The starting design is a 93-residue helical minibinder that lays three helices against PilH, a twitching motility response regulator from Pseudomonadota. Every structure and outcome here is a computed prediction, and none comes from an experiment.

Target sequence: MSKKILVVDDDPVQQQHISNLLSSVDAELILAANGQQGVTKALEELPDLILMDVVMPEVDGFAACRQITSMAETRNIPVVIVSSKNQEADKVWAQLQGAKAMIAKPFADQELLARVNEFL

Starting binder: QESREELVGEILELLKSDGRGRGEKVLRILREAFERFREYARNAGRDEQSLRVLRLMKRDLEALLKAVRPSLGKNGDDPDFVDRIREMLEALE

The two are predicted to dock like this:
């Protein structure tokens, strides 16, 4: 059975870049354009991994991550935060929301693929 | 939630190393996390889901501060560090 990866990002250029990188991974991609869609699709699709951008209007990636990790249906799905905010305190804040890891933007292609393979 | 327990353990291990500025680094990290919560709380919506998320974030930050507070001030750290944590906890009420 193939794996499912949910990619949540409101920047279509970034979404396309991540989708192109993940074409080499044996997984179905599910795309969400905002945090609320990300939460909804996490529940509907029960993906094996979520890549979550932070800066999004209304429901940001930290809030979406917290919602996903607090619901019984989705709390065990690994969430990897992708963020230009990469100070130690940002990593602490991500972990408090239940994230498994954080990837700094801009990221090397190999860095994204390594994290995906680690949690998929 | 295992990731939060791992975070507490990582911070406590950092505090056990030699005491050159480790307490100051930990306090800075905790204060910055507190300020991220304050900013989120100021900007959060007033709907039920947003308020639930806010309560969970507050609870978890409070637990982290309480878990780390007894270890601050050891091995020559500035005694004000415990007071700084207390002030943050009081502000969270």
């Amino acid at each position: 059975m193939s794996k499912k990866i949910l990619v949540v990002d409101d920047d279509p250029v970034q979404q396309q870049h991540i989708s192109n990188l993940l074409s080499s991974v044996d997984a179905e991609l599910i795309l969400a354009a905002n945090g609320q869609q990300g939460v909804t699709k996490a529940l509907e699709e029960l993906p094996d991994l979520i890549l979550m951008d932070v800066v999004m209007p209304e429901v940001d990636g930290f809030a979406a991550c917290r919602q996903i990790t607090s619901m019984a249906e989705t709390r065990n799905i690994p969430v990897v935060i992708v963020s230009s905010k990469n100070q130690e305190a940002d990593k602490v804040w991500a972990q408090l929301q239940g994230a498994k890891a954080m990837i700094a933007k801009p990221f090397a292609d190999q860095e994204l693929l390594a994290r995906v393979n680690e949690f998929l | 939630q295992e990731s939060r327990e791992e975070l507490v353990g990582e911070i406590l291990e950092l505090l056990k190393s030699d005491g050159r500025g480790r307490g100051e680094k930990v306090l800075r990290i905790l204060r910055e996390a507190f300020e991220r919560f304050r900013e989120y709380a100021r900007n959060a919506g007033r709907d039920e889901q947003s308020l639930r998320v806010l309560r969970l974030m507050k609870r978890d930050l409070e637990a982290l501060l309480k878990a780390v507070r007894p270890s601050l001030g050891k091995n020559g750290d500035d005694p004000d560090f415990v007071d700084r944590i207390r002030e943050m906890l009081e502000a969270l009420e």

The binder's first helix meets target V92, Q95 and L96. Its second covers target A89, D90 and W93, and its third crosses target A63, R66 and Q67. Each candidate mutates the parent, meaning the best binder so far, and is compared with it.

## Glutamine at 36

Binder R36 forms a salt bridge with target D90 and rests on W93. What does R36Q do? The calculation strongly disfavors it and finds no reliable placement for the binder. Glutamine is shorter and neutral, so losing the charge pair is a likely cause.

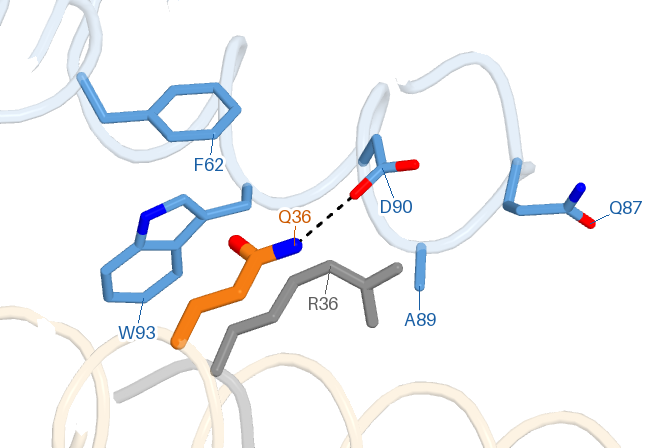
R36Q near target D90 and W93, with the old side chain gray, the new one orange and target residues blue. Only one of the repeated predictions is pictured each time, with dashes for its possible hydrogen bonds; the text follows the consensus of the predictions, so the two can differ.

## Positions 25 and 36

What about K25V/R36K, which changes that same arginine and a lysine with no lasting target contact? This candidate ranks far lower. K36 still pairs with target D90 and V25 makes no stable contact, so these contacts leave the drop unexplained.

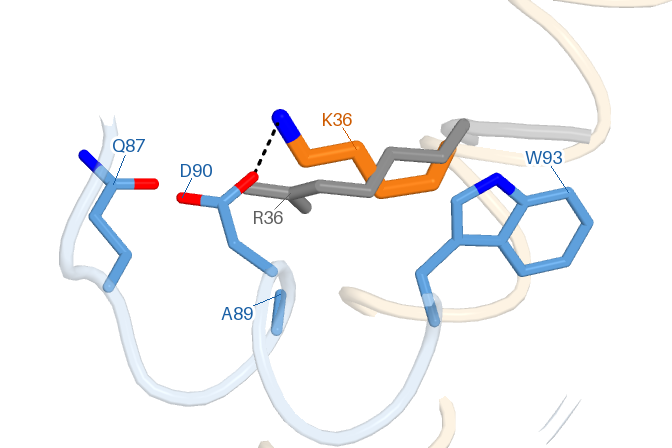
R36K beside target A89, D90 and W93.

## Tyrosine at 29

Binder I29 lies against target E88 and V92. How does I29Y fare? It ranks lower. Tyrosine touches the same two residues, so perhaps its broad ring fits them less well.

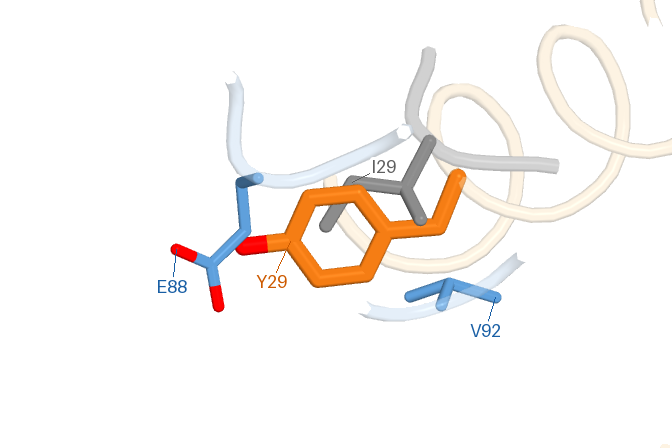
I29Y with target E88 and V92.

## Positions 3 and 72

Binder S3 hydrogen-bonds to the backbone of target Q95, while L72 has no regular target partner. What follows from S3R/L72G? The pair is heavily disfavored, and the docking becomes uncertain. Arginine may crowd the serine's site, or glycine may destabilize the third helix.

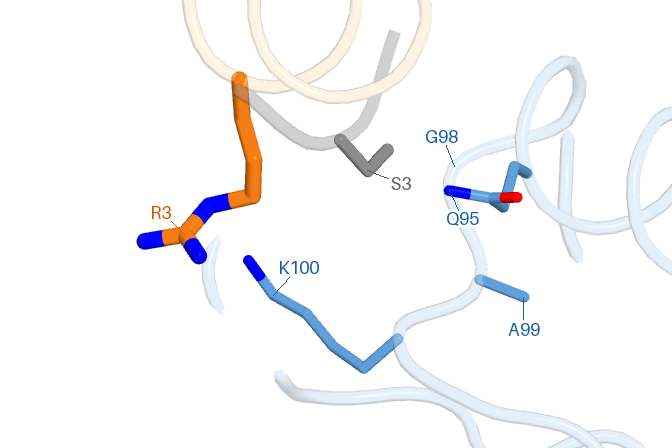
S3R laid onto the parent's pose, near target Q95 and G98.

## Positions 56 and 57

Binder L56 and M57 both touch target R66, and the methionine also reaches target W93 and Q97. Where does L56E/M57A land? Far below the parent. No dependable pose emerges, possibly because two hydrophobic side chains disappear at once.

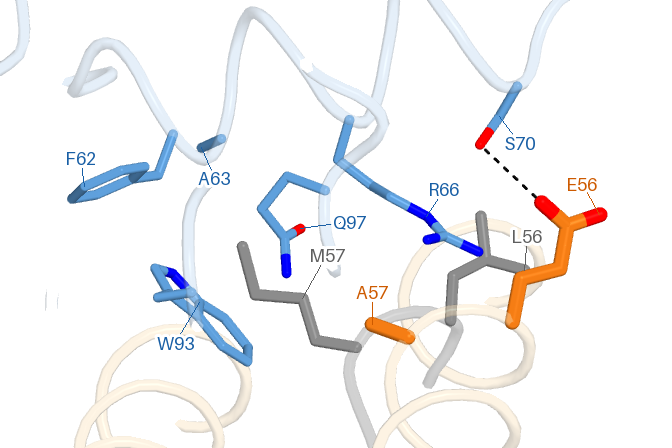
L56E/M57A near target R66, W93 and Q97.

## Leucine at 33

Binder A33 only grazes target V92 and W93. What happens with A33L? The calculation sharply disfavors it and cannot settle on a binding arrangement. Leucine is probably too large for the space.

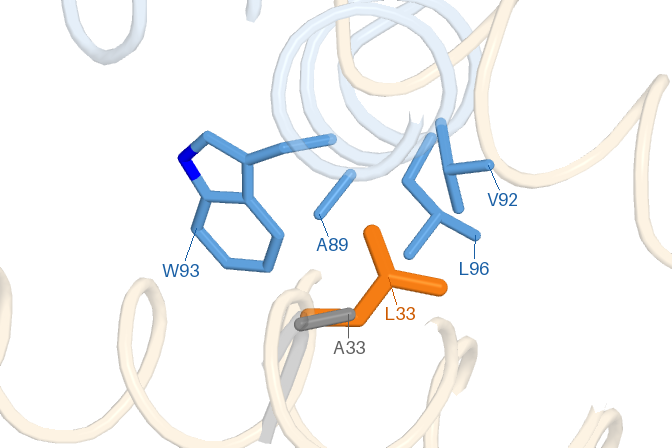
A33L superimposed on the parent's pose, beside target V92 and W93.

## Lysine at 36

How does R36K do alone, replacing the arginine that meets target D90 and W93? It ranks about level, and the parent stays. Lysine keeps the salt bridge and touches target A89 and W93, suggesting that either positive side chain serves. This implicates K25V in the earlier drop, at least alongside K36.

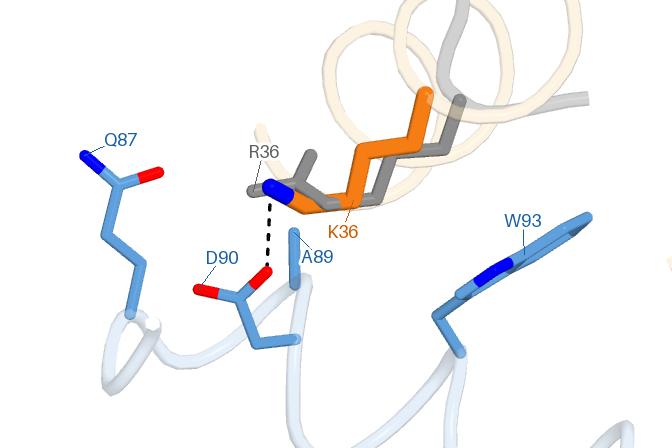
R36K with target A89, D90 and W93.

## Positions 4 and 32

Binder R4 touches target L96 and sits near the like-charged target R66, while binder E32 touches target A89. Does R4H/E32D shift the ranking? Hardly at all, so neither mutation is kept. Both packing contacts survive, and removing the charge repulsion brings no evident gain in this pair.

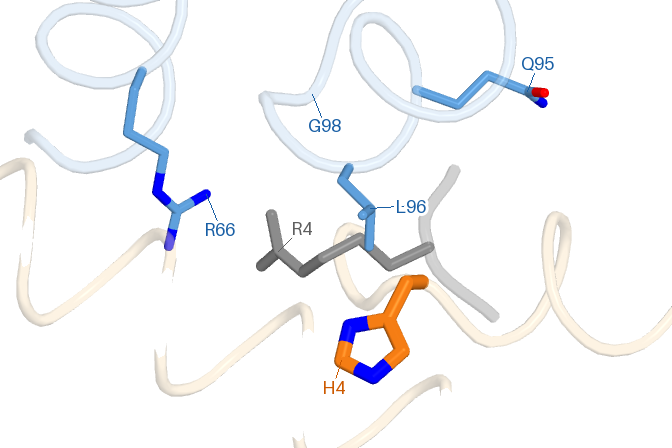
R4H near target R66 and L96.

## Positions 18 and 32

Binder D18 has no consistent target contact, and E32 rests on target A89. What does D18R/E32P bring? It is favored and becomes the parent. P32 stays on target A89, while R18 finds no regular partner. Elsewhere, binder E2 pairs with target K100, and binder R4 hydrogen-bonds to the backbone of target L96. The binder may be seated differently, though neither mutation can be credited alone.

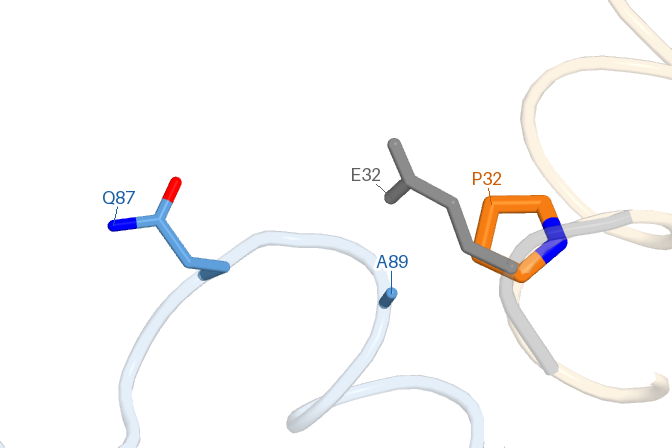
E32P beside target Q87 and A89.

## Valine at 33

In this parent, A33 just brushes target V92, W93 and L96. How does A33V compare? It ranks higher and is carried forward. Valine nestles against target A89, V92 and W93. Binder D60 and L61 gain contact with target L96, while binder S3 and L64 lose some packing. Valine seems to fill a gap that leucine overfills.

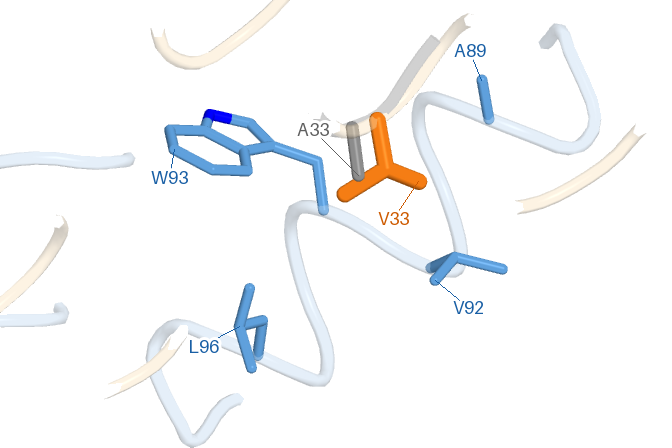
A33V among target A89, V92, W93 and L96.

## Positions 4 and 7

Binder R4 touches target L96 and hydrogen-bonds to the backbone there and at Q97. Binder L7 covers target V92, Q95 and L96. What comes of R4K/L7M? It ranks much lower. K4 loses those interactions but remains near target R66, and M7 misses target V92. Either loss could outweigh the contacts gained further along the helix.

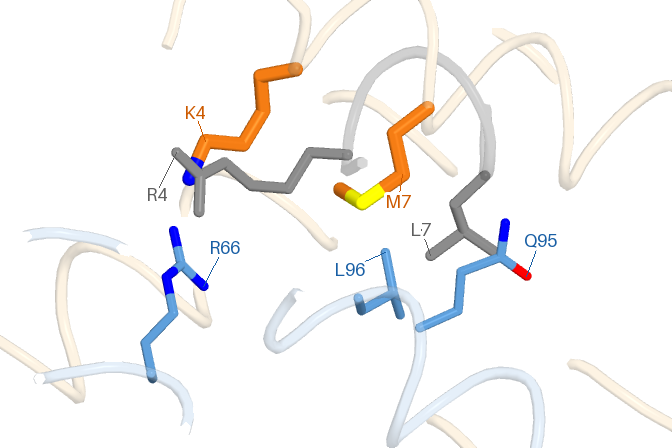
R4K/L7M near target R66, Q95 and L96, with the parent laid onto the new pose.

## Glutamine at 56

Binder L56 leans on target R66. What is the effect of L56Q? The calculation disfavors it. Glutamine keeps the contact, but may suit the hydrocarbon stretch of that arginine less well than leucine does.

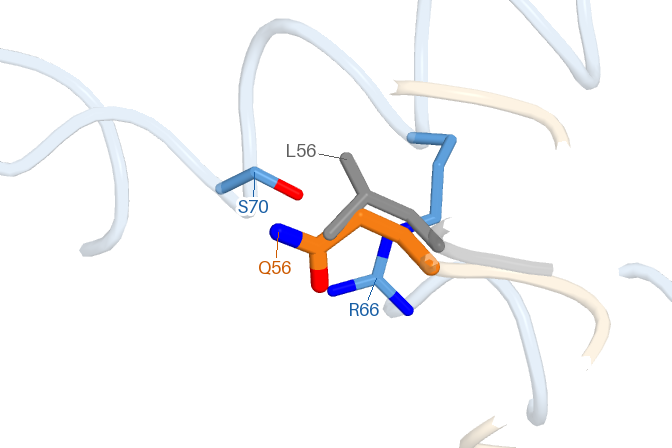
L56Q beside target R66 and S70.

## Histidine at 3

Binder S3 now hydrogen-bonds with target Q95 and the backbone of target G98 and A99. Where does S3H rank? Below the parent. Histidine holds no stable contact, and binder E2 loses its bridge to target K100. The ring plausibly cannot tuck in as serine does.

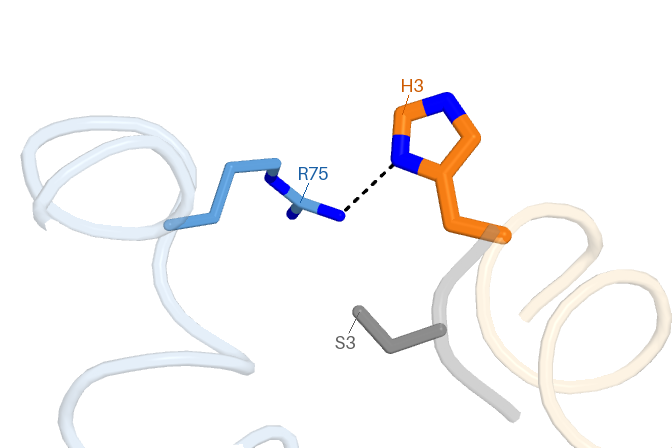
S3H and target R75, with the parent overlaid on the new pose.

## Positions 11 and 43

Neither I11 nor N43 of the binder consistently touches the target. What does I11A/N43R do? It is favored, making it the next parent. A11 sits against target Q95 and L96, and R43 forms a salt bridge with target D60. Binder L7, E10 and L14 gain contacts as S3 loses some. The smaller alanine may let the first helix approach while arginine adds an anchor, but their contributions cannot be separated.

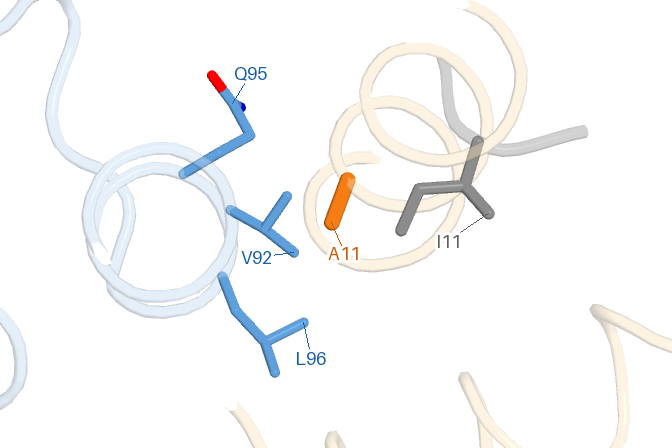
I11A by target V92, Q95 and L96, with the parent placed on the new pose.

## Positions 45 and 56

Binder G45 has no fixed target partner, and L56 now only skims target R66 and S70. How is G45E/L56E received? It is strongly disfavored. E45 remains unengaged, and E56 makes a backbone hydrogen bond to target R66 but no salt bridge. Binder Q49 and M57 lose packing, which suggests a disturbed third helix.

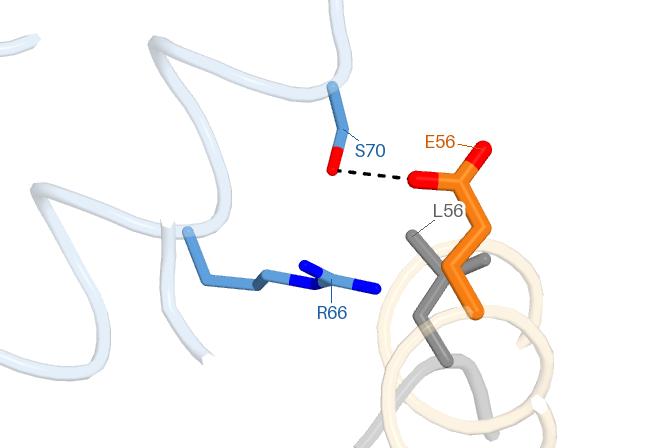
L56E with target R66 and S70.

## Positions 10 and 47

Binder E10 touches and hydrogen-bonds to target Q95, while loop residue D47 makes no lasting contact. What about E10A/D47T? This candidate ranks lower. A10 still touches target Q95, and T47 stays unengaged. The missing hydrogen bond may matter, as may the lost bridge between binder E2 and target K100.

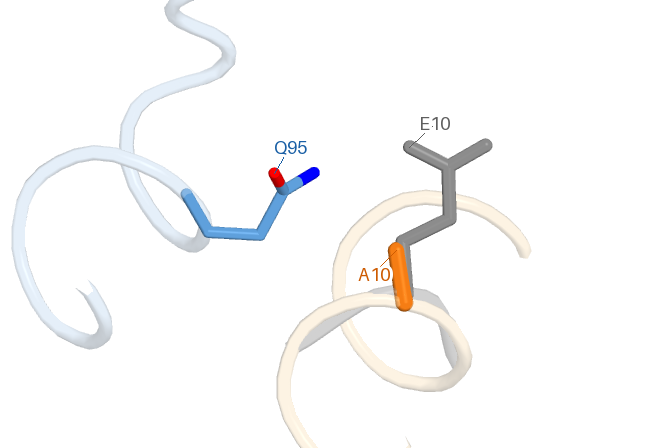
E10A next to target Q95.

## Positions 57 and 69

Binder M57 spans target A63, W93 and Q97, whereas R69 has no regular target partner. How does M57A/R69K fare? It falls far down the ranking. A57 merely grazes target R66, and K69 makes no stable contact. Lost methionine packing is the likelier cause, although M57A is never tried alone.

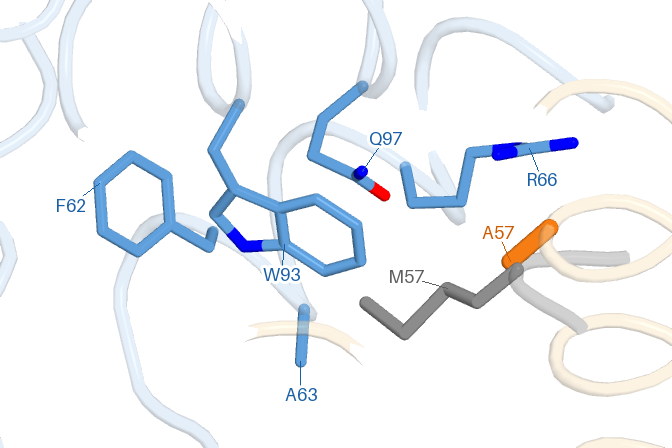
M57A amid target A63, R66, W93 and Q97.

## Positions 37 and 43

Binder F37 rests on target W93, and binder R43 pairs with target D60. What results from F37E/R43I? The calculation heavily disfavors it and gives no trustworthy pose. Placing a charge against tryptophan and removing a salt bridge could both contribute.

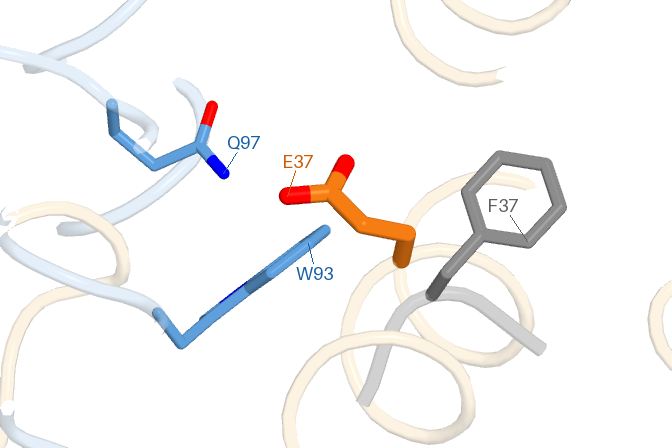
F37E laid onto the parent's pose, near target W93 and Q97.

## What PilH wants from a binder

The best design overall carries I11A/D18R/E32P/A33V/N43R. It ranks far above the start, with a confidently predicted interface.

Final binder: QESREELVGEALELLKSRGRGRGEKVLRILRPVFERFREYARRAGRDEQSLRVLRLMKRDLEALLKAVRPSLGKNGDDPDFVDRIREMLEALE

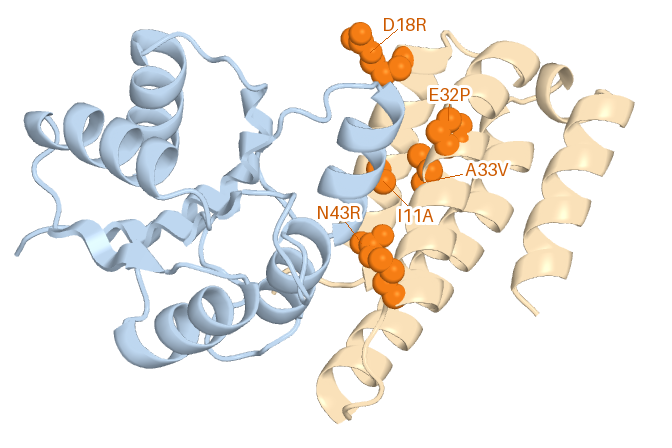
The final complex, with the target pale blue, the binder pale orange and side chains changed from the start as orange spheres.

The predictions favor a closely fitted hydrophobic center around target W93, supplied by binder V33, F37 and M57. Size matters nearby: valine is preferred to alanine or leucine at binder position 33, and isoleucine to tyrosine at 29. A small residue at binder position 11 appears to suit target Q95 and L96, with binder E10 providing a hydrogen bond.

Around that center, the predictions favor complementary charges, most clearly arginine or lysine at binder position 36 facing target D90. The final model also pairs binder R43 with target D60, binder R18 with target E88, binder D60 with target R66, and binder E2 with target K100.

On the binder, the calculation disfavors neutral glutamine at 36, bulky residues at 3 and polar replacements for L56. Candidates that shorten M57, put a charge at 37, or carry K25V or R4K/L7M also rank far lower, though that evidence comes from paired mutations.